Client: Which surface of the target does this minibinder cover? The target is the bacterial hydrogenase maturation factor HypA: MHELPLTKSILEMAIKYAQRTDSRKVVTIVLRLGALRDIKKEWIQHYFNYISKGTIAEDAEILIIPDPIVCRCNDCGKDFEIDRDGYACEEILCPNCSTRNYTLISGTKFQIEGIEVI

The starting binder is: SRRELIRFLERMIRHYRRRGERAVARWLRRLLRRARAGEEVRAFTRYEDEAGNTRQRFFSIRPGDQ

Here is the predicted structure of the unmutated complex.
């Protein structure tokens, strides 16, 4: 589980935010999660519940927004999305020009999109 | 203001529903119901403005606030 430090940093940021706003509890954290990160959302919530015990963020609900895998074709300039399971097709090609010449432009985010406090 | 928060939440709910983000839209609807009921709403969110820039907005509306 290579994403443990990132989950800890989310907790730390949420606590800091609540403290700066004189809030007494973190209720919800909205997290943007890249499809290329090998993390299950159930694992994130479970680990967060464990590390948040005794803090003002204890058991805050984690809501996930996916950050899809998007590539930009270097030959035609069009963007195209591929799903996480990539191997449903033997070969991933630009749908417009069938080249393998493309660059990844999204799919790796791990960041807070929103926080609800009280 | 409470009215500004309500209009912002309505806009963000439409945005996330168009993108198929049901869980986030549901969360925002809960905030909207509380805002309309005159209840406390305290939240931070990121959003994209009309020029495409990422912005952050914090809302702190207490009971009785306009």
């Amino acid at each position: 589980m290579h994403e443990l430090p990132l989950t800890k940093s989310i907790l730390e940021m949420a606590i800091k935010y609540a403290q700066r706003t004189d809030s007494r509890k973190v209720v919800t954290i909205v997290l943007r999660l890249g499809a290329l990160r090998d993390i299950k959302k159930e694992w994130i919530q479970h680990y967060f519940n464990y590390i948040s015990k005794g803090t003002i963020a204890e058991d805050a609900e984690i809501l996930i927004i996916p950050d899809p895998i998007v590539c930009r074709c270097n030959d035609c300039g069009k963007d195209f999305e591929i799903d996480r399971d990539g191997y449903a097709c033997e070969e991933i090609l630009c749908p417009n020009c069938s080249t393998r010449n493309y660059t990844l432009i999204s799919g790796t985010k791990f960041q807070i999109e929103g926080i609800e406090v009280i | 203001s409470r009215r500004e928060l309500i209009r912002f939440l309505e806009r963000m709910i439409r945005h996330y529903r168009r993108r198929g983000e049901r869980a986030v839209a549901r969360w925002l609807r809960r905030l909207l119901r509380r805002a309309r009921a005159g209840e406390e709403v305290r939240a931070f969110t990121r959003y994209e403005d009309e020029a495409g820039n990422t912005r952050q907005r914090f809302f702190s509306i207490r009971p009785g606030d306009q």

Consultant: It covers the face and edge of a beta sheet, plus a neighbouring helix. The binder's first strand pairs with target E113 to V117, and its second helix lies across the sheet. All structures and outcomes here come from a model's predictions, not from experiments.

Client: What does L31S do, in the binder's second helix?

Consultant: The predicted effect is negative. Leucine rests against target E116, which the short serine hardly reaches, so lost packing is a plausible cause.

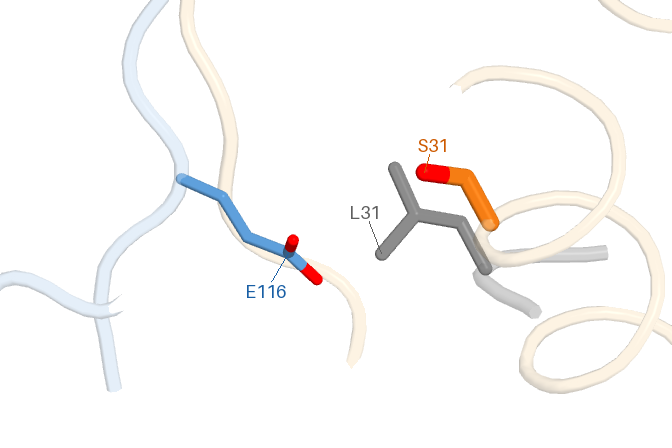
L31S beside target E116, with the old side chain gray, the new one orange and target residues blue. Dashes in these pictures mark polar contacts in a single prediction; the text counts only contacts that most of the models share.

Client: And E21F, in the loop between the binder's helices?

Consultant: It is predicted to be harmless, with no gain. Phenylalanine keeps glutamate's contact with target P66 and adds I65, but binder V24 loses I65, perhaps an even trade. E21 stays.

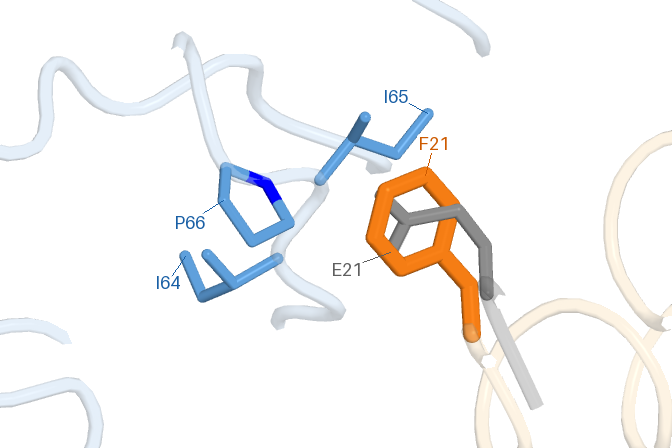
E21F with target I64, I65 and P66.

Client: What about W27Q, in the second helix?

Consultant: The predicted effect is strongly negative. Tryptophan spreads over target T28, V30, L63 and E116, and hydrogen-bonds to E116. With glutamine, the model cannot place the binder reliably, suggesting that the broad ring anchors this helix.

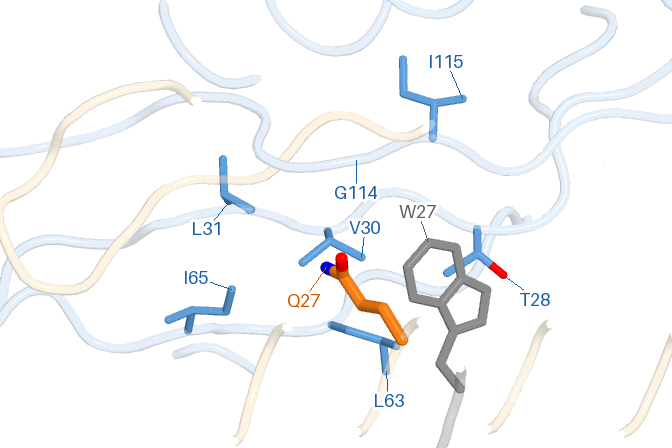
W27Q overlaid on the earlier pose, with target residues including T28, V30 and L63.

Client: How does R46F fare, on the first strand?

Consultant: It is predicted to be helpful, and becomes the baseline. Arginine lies against target E113 and hydrogen-bonds to the I112 backbone. Phenylalanine gives up that bond, keeps the backbone pairing with E113, and nestles among Y17, I112, G114 and I115. This largely nonpolar patch seems to suit a ring.

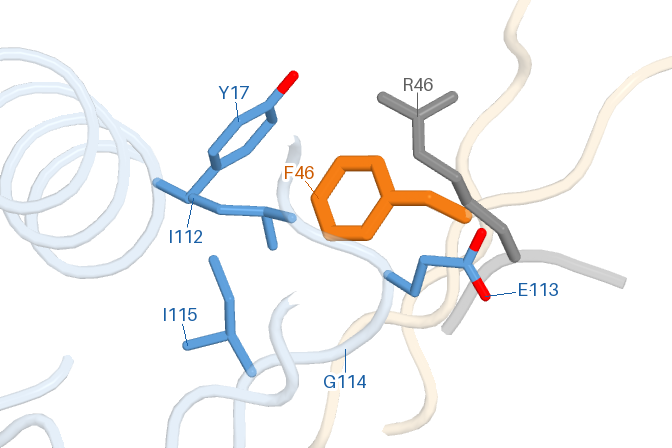
R46F with target Y17 and I112 to I115.

Client: What happens with F46L?

Consultant: The predicted effect is negative. Leucine preserves the backbone pairing and touches target Q111 and E113, but loses Y17, I112, G114 and I115.

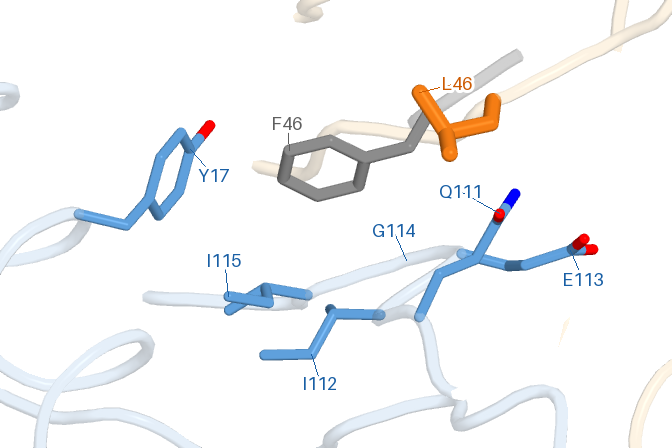
F46L with target Y17 and Q111 to I115.

Client: And F46I?

Consultant: This is also predicted to be harmful. Of phenylalanine's partners, isoleucine retains only target E113. Hydrophobicity alone appears insufficient without the ring's reach, so F46 stays.

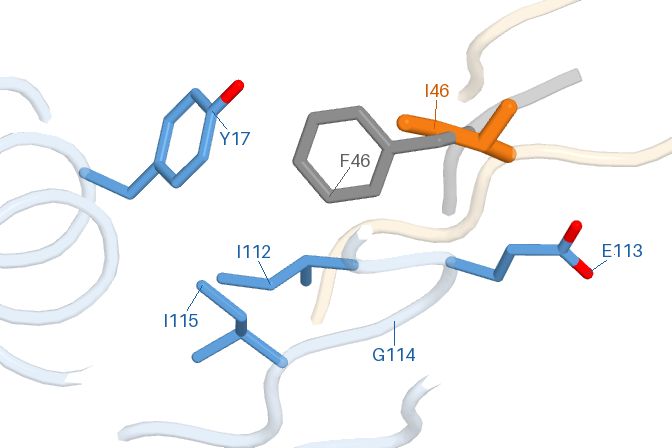
F46I with target Y17 and I112 to I115.

Client: What does F44W do, on the same strand?

Consultant: The predicted effect is positive, making the baseline R46F/F44W. Like phenylalanine, tryptophan contacts target Y17 and T21 and pairs with the I115 backbone. It gives up packing on I115 and V117, but its ring NH can donate a hydrogen bond, and one forms to the Y17 backbone. Binder F46 also reaches target M13, and binder F58 reaches V117. These gains may all contribute.

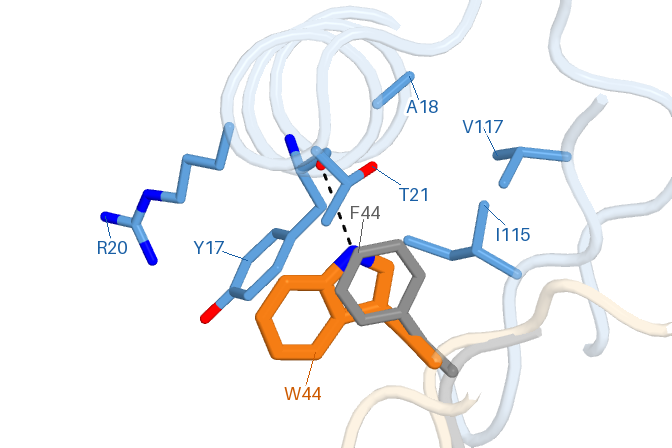
F44W with target residues including Y17, T21, I115 and V117.

Client: How about A23E, early in the second helix?

Consultant: It is predicted to be harmful. Alanine sits against target I65, whereas glutamate forms a salt bridge with target K41, and binder A43 and F46 lose some packing. The charge pair apparently does not repay the disturbed fit.

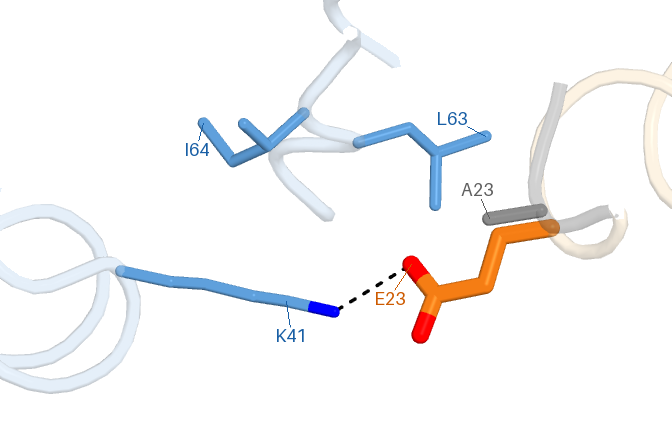
A23E with target K41, L63 and I64, the old binder overlaid on the new pose.

Client: And R34F, further along that helix?

Consultant: Here the predicted effect is negative. Arginine's salt bridge with target E116 disappears, and phenylalanine finds no lasting partner. Binder E21 also loses the salt bridge it makes with target R32 in this baseline, so the cost may not be purely local.

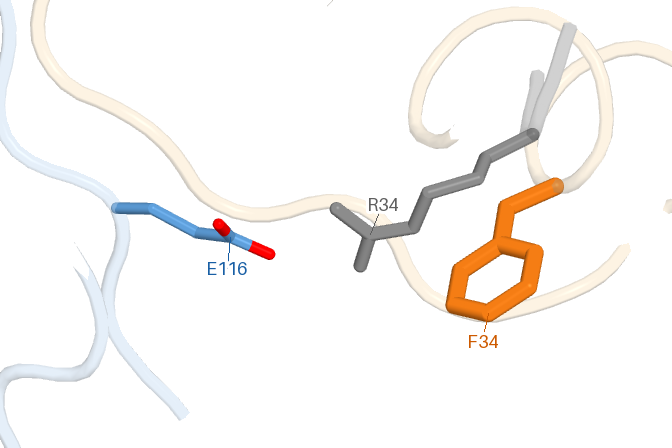
R34F beside target E116.

Client: What comes of E21R, in the loop?

Consultant: The replacement is predicted to be harmful. It removes the salt bridge with target R32 and puts a positive charge near target K109. Exchanging attraction for repulsion is the likely explanation.

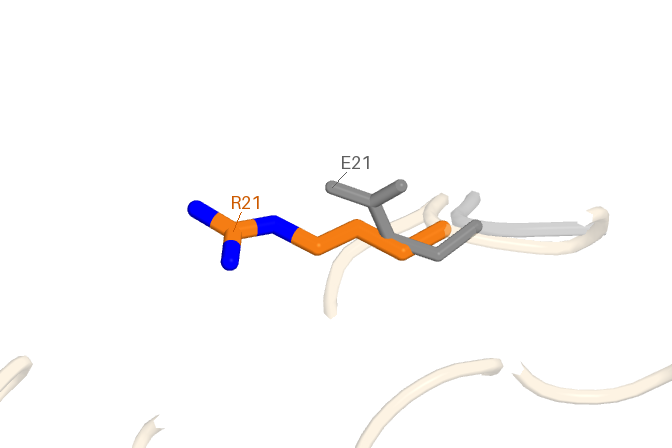
E21R with the old binder overlaid on the new pose and no target residue near enough to draw.

Client: What about L31E?

Consultant: The predicted effect is strongly negative. Leucine packs against target E116, and with glutamate no dependable binding arrangement emerges. Two neighbouring acids probably repel, which would explain a larger penalty than serine's.

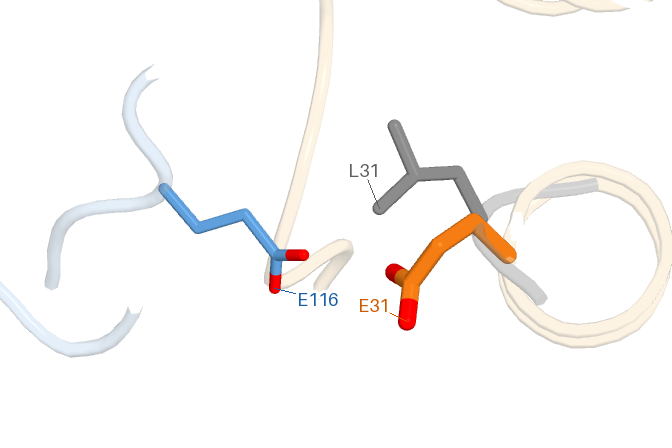
L31E overlaid on the earlier pose, beside target E116.

Client: And R42Q, on the first strand?

Consultant: It is predicted to be very harmful. Glutamine keeps the packing and backbone pairing with target V117, but loses arginine's hydrogen bonds to target S23 and the T21 backbone. Arginine's long reach and multiple donors seem to secure the end of the target helix.

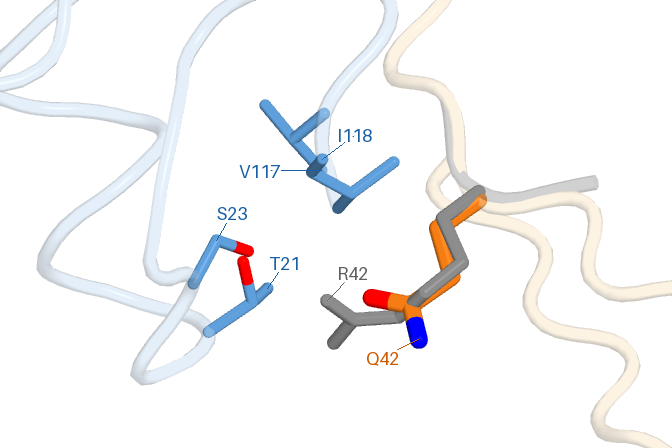
R42Q with target T21, S23, V117 and I118.

Client: How does W44Y compare?

Consultant: The predicted effect is negative, so W44 stays. Tyrosine retains the contacts with target Y17 and T21, including the hydrogen bond, and adds packing on I115. Those contacts don't explain the decline, though elsewhere binder E21 loses its salt bridge with target R32.

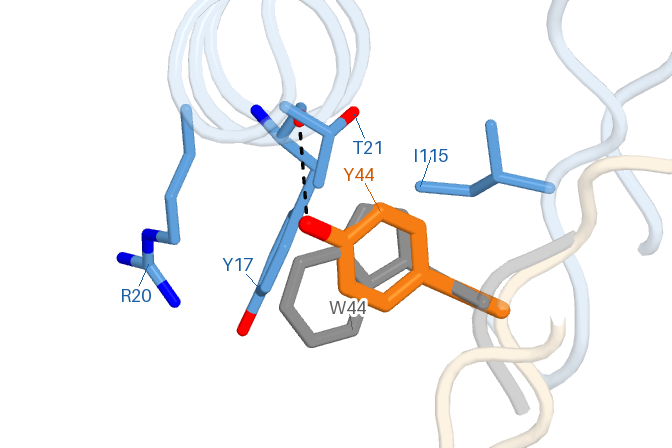
W44Y with target Y17, R20, T21 and I115.

Client: What about H15Y/E21D/T45F, in the first helix, loop and first strand?

Consultant: Together they are predicted to be helpful, and all join the baseline. Aspartate keeps the salt bridge with target R32 and adds packing on I65. Neither residue at binder position 15 contacts the target steadily, and both at 45 only graze E113. Binder Y16 gains a hydrogen bond to target E113. No single replacement can be credited.

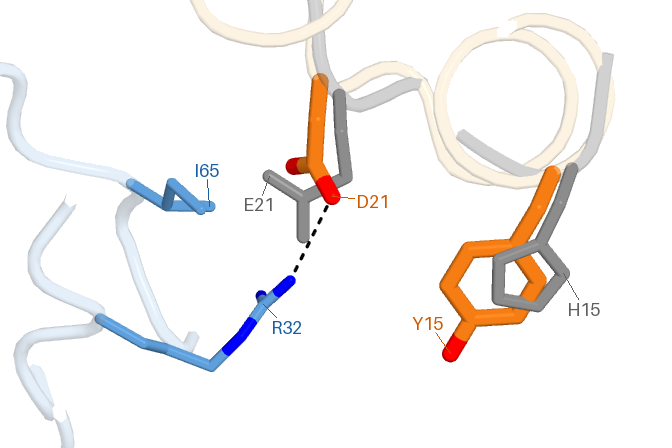
E21D and H15Y with target R32 and I65, the old binder overlaid on the new pose.

Client: What does R34N do?

Consultant: The predicted effect is neutral, and R34 is retained. Asparagine loses the salt bridge with target E116, but binder R30, a helical turn away, takes it over. That compensation, absent with R34F, may explain the difference.

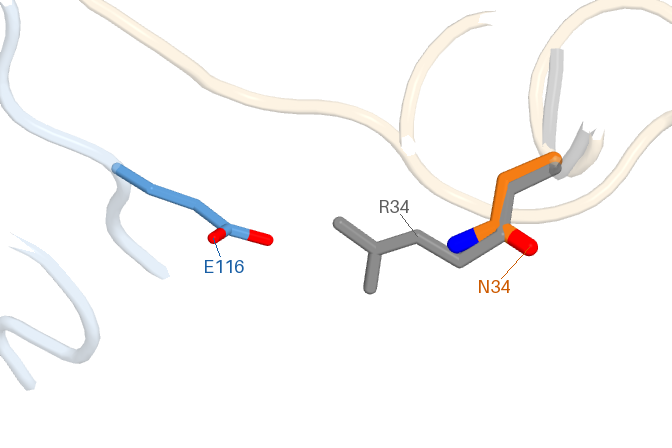
R34N beside target E116.

Client: And D21A/A23V/L31Q, in the loop and second helix?

Consultant: This variant is predicted to be harmless but no better, so the baseline stands. Alanine drops the salt bridge with target R32 and merely brushes I65 and P66. Valine, like the alanine it replaces, skims target L63, and glutamine loosens the contact with E116. Binder R19 no longer sits near the like-charged R32, possibly offsetting the losses, but the effects cannot be separated.

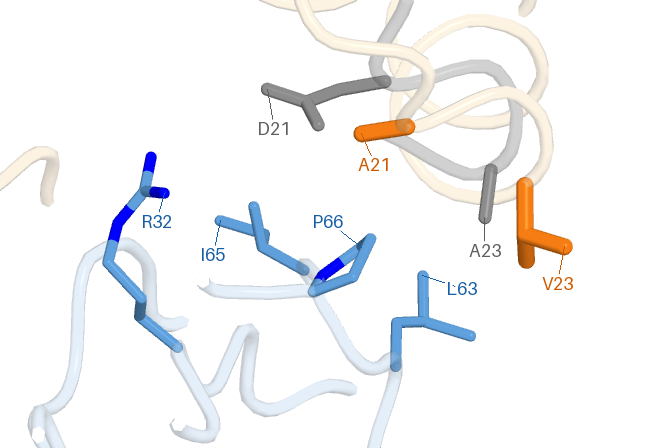
D21A and A23V with target R32, L63, I65 and P66.

Client: Which design comes out best?

Consultant: The one carrying H15Y/E21D/F44W/T45F/R46F, predicted to be far better than the start, with a confidently modelled interface: SRRELIRFLERMIRYYRRRGDRAVARWLRRLLRRARAGEEVRAWFFYEDEAGNTRQRFFSIRPGDQ

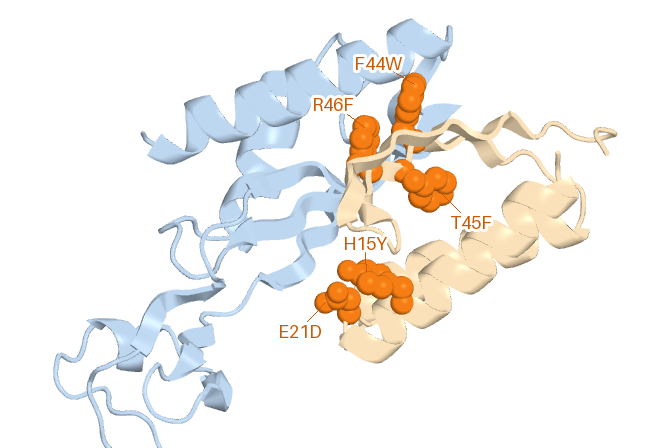
The final complex, with the target pale blue, the binder pale orange and side chains that differ from the start as orange spheres.

Client: So what does this target want from a binder?

Consultant: The predictions favor a strand paired with target E113, I115 and V117, with side chains reaching the adjacent helix. That means arginine at binder 42 for target T21 and S23, tryptophan at 44 against Y17, R20 and T21, and phenylalanine at 46 among M13, Y17, I112 and I115. On the sheet face, they favor tryptophan at binder 27 over target T28, V30 and L63, with leucine at 31 and an arginine at 34 or 30 beside E116. An acid at binder 21 complements target R32, though that position tolerates some uncharged residues.

They disfavor glutamine at binder 27 or 42, leucine or isoleucine at 46, tyrosine in place of W44, serine at 31 and phenylalanine at 34. They also argue against misplaced charges: arginine at 21, glutamate at 23 and especially glutamate at 31.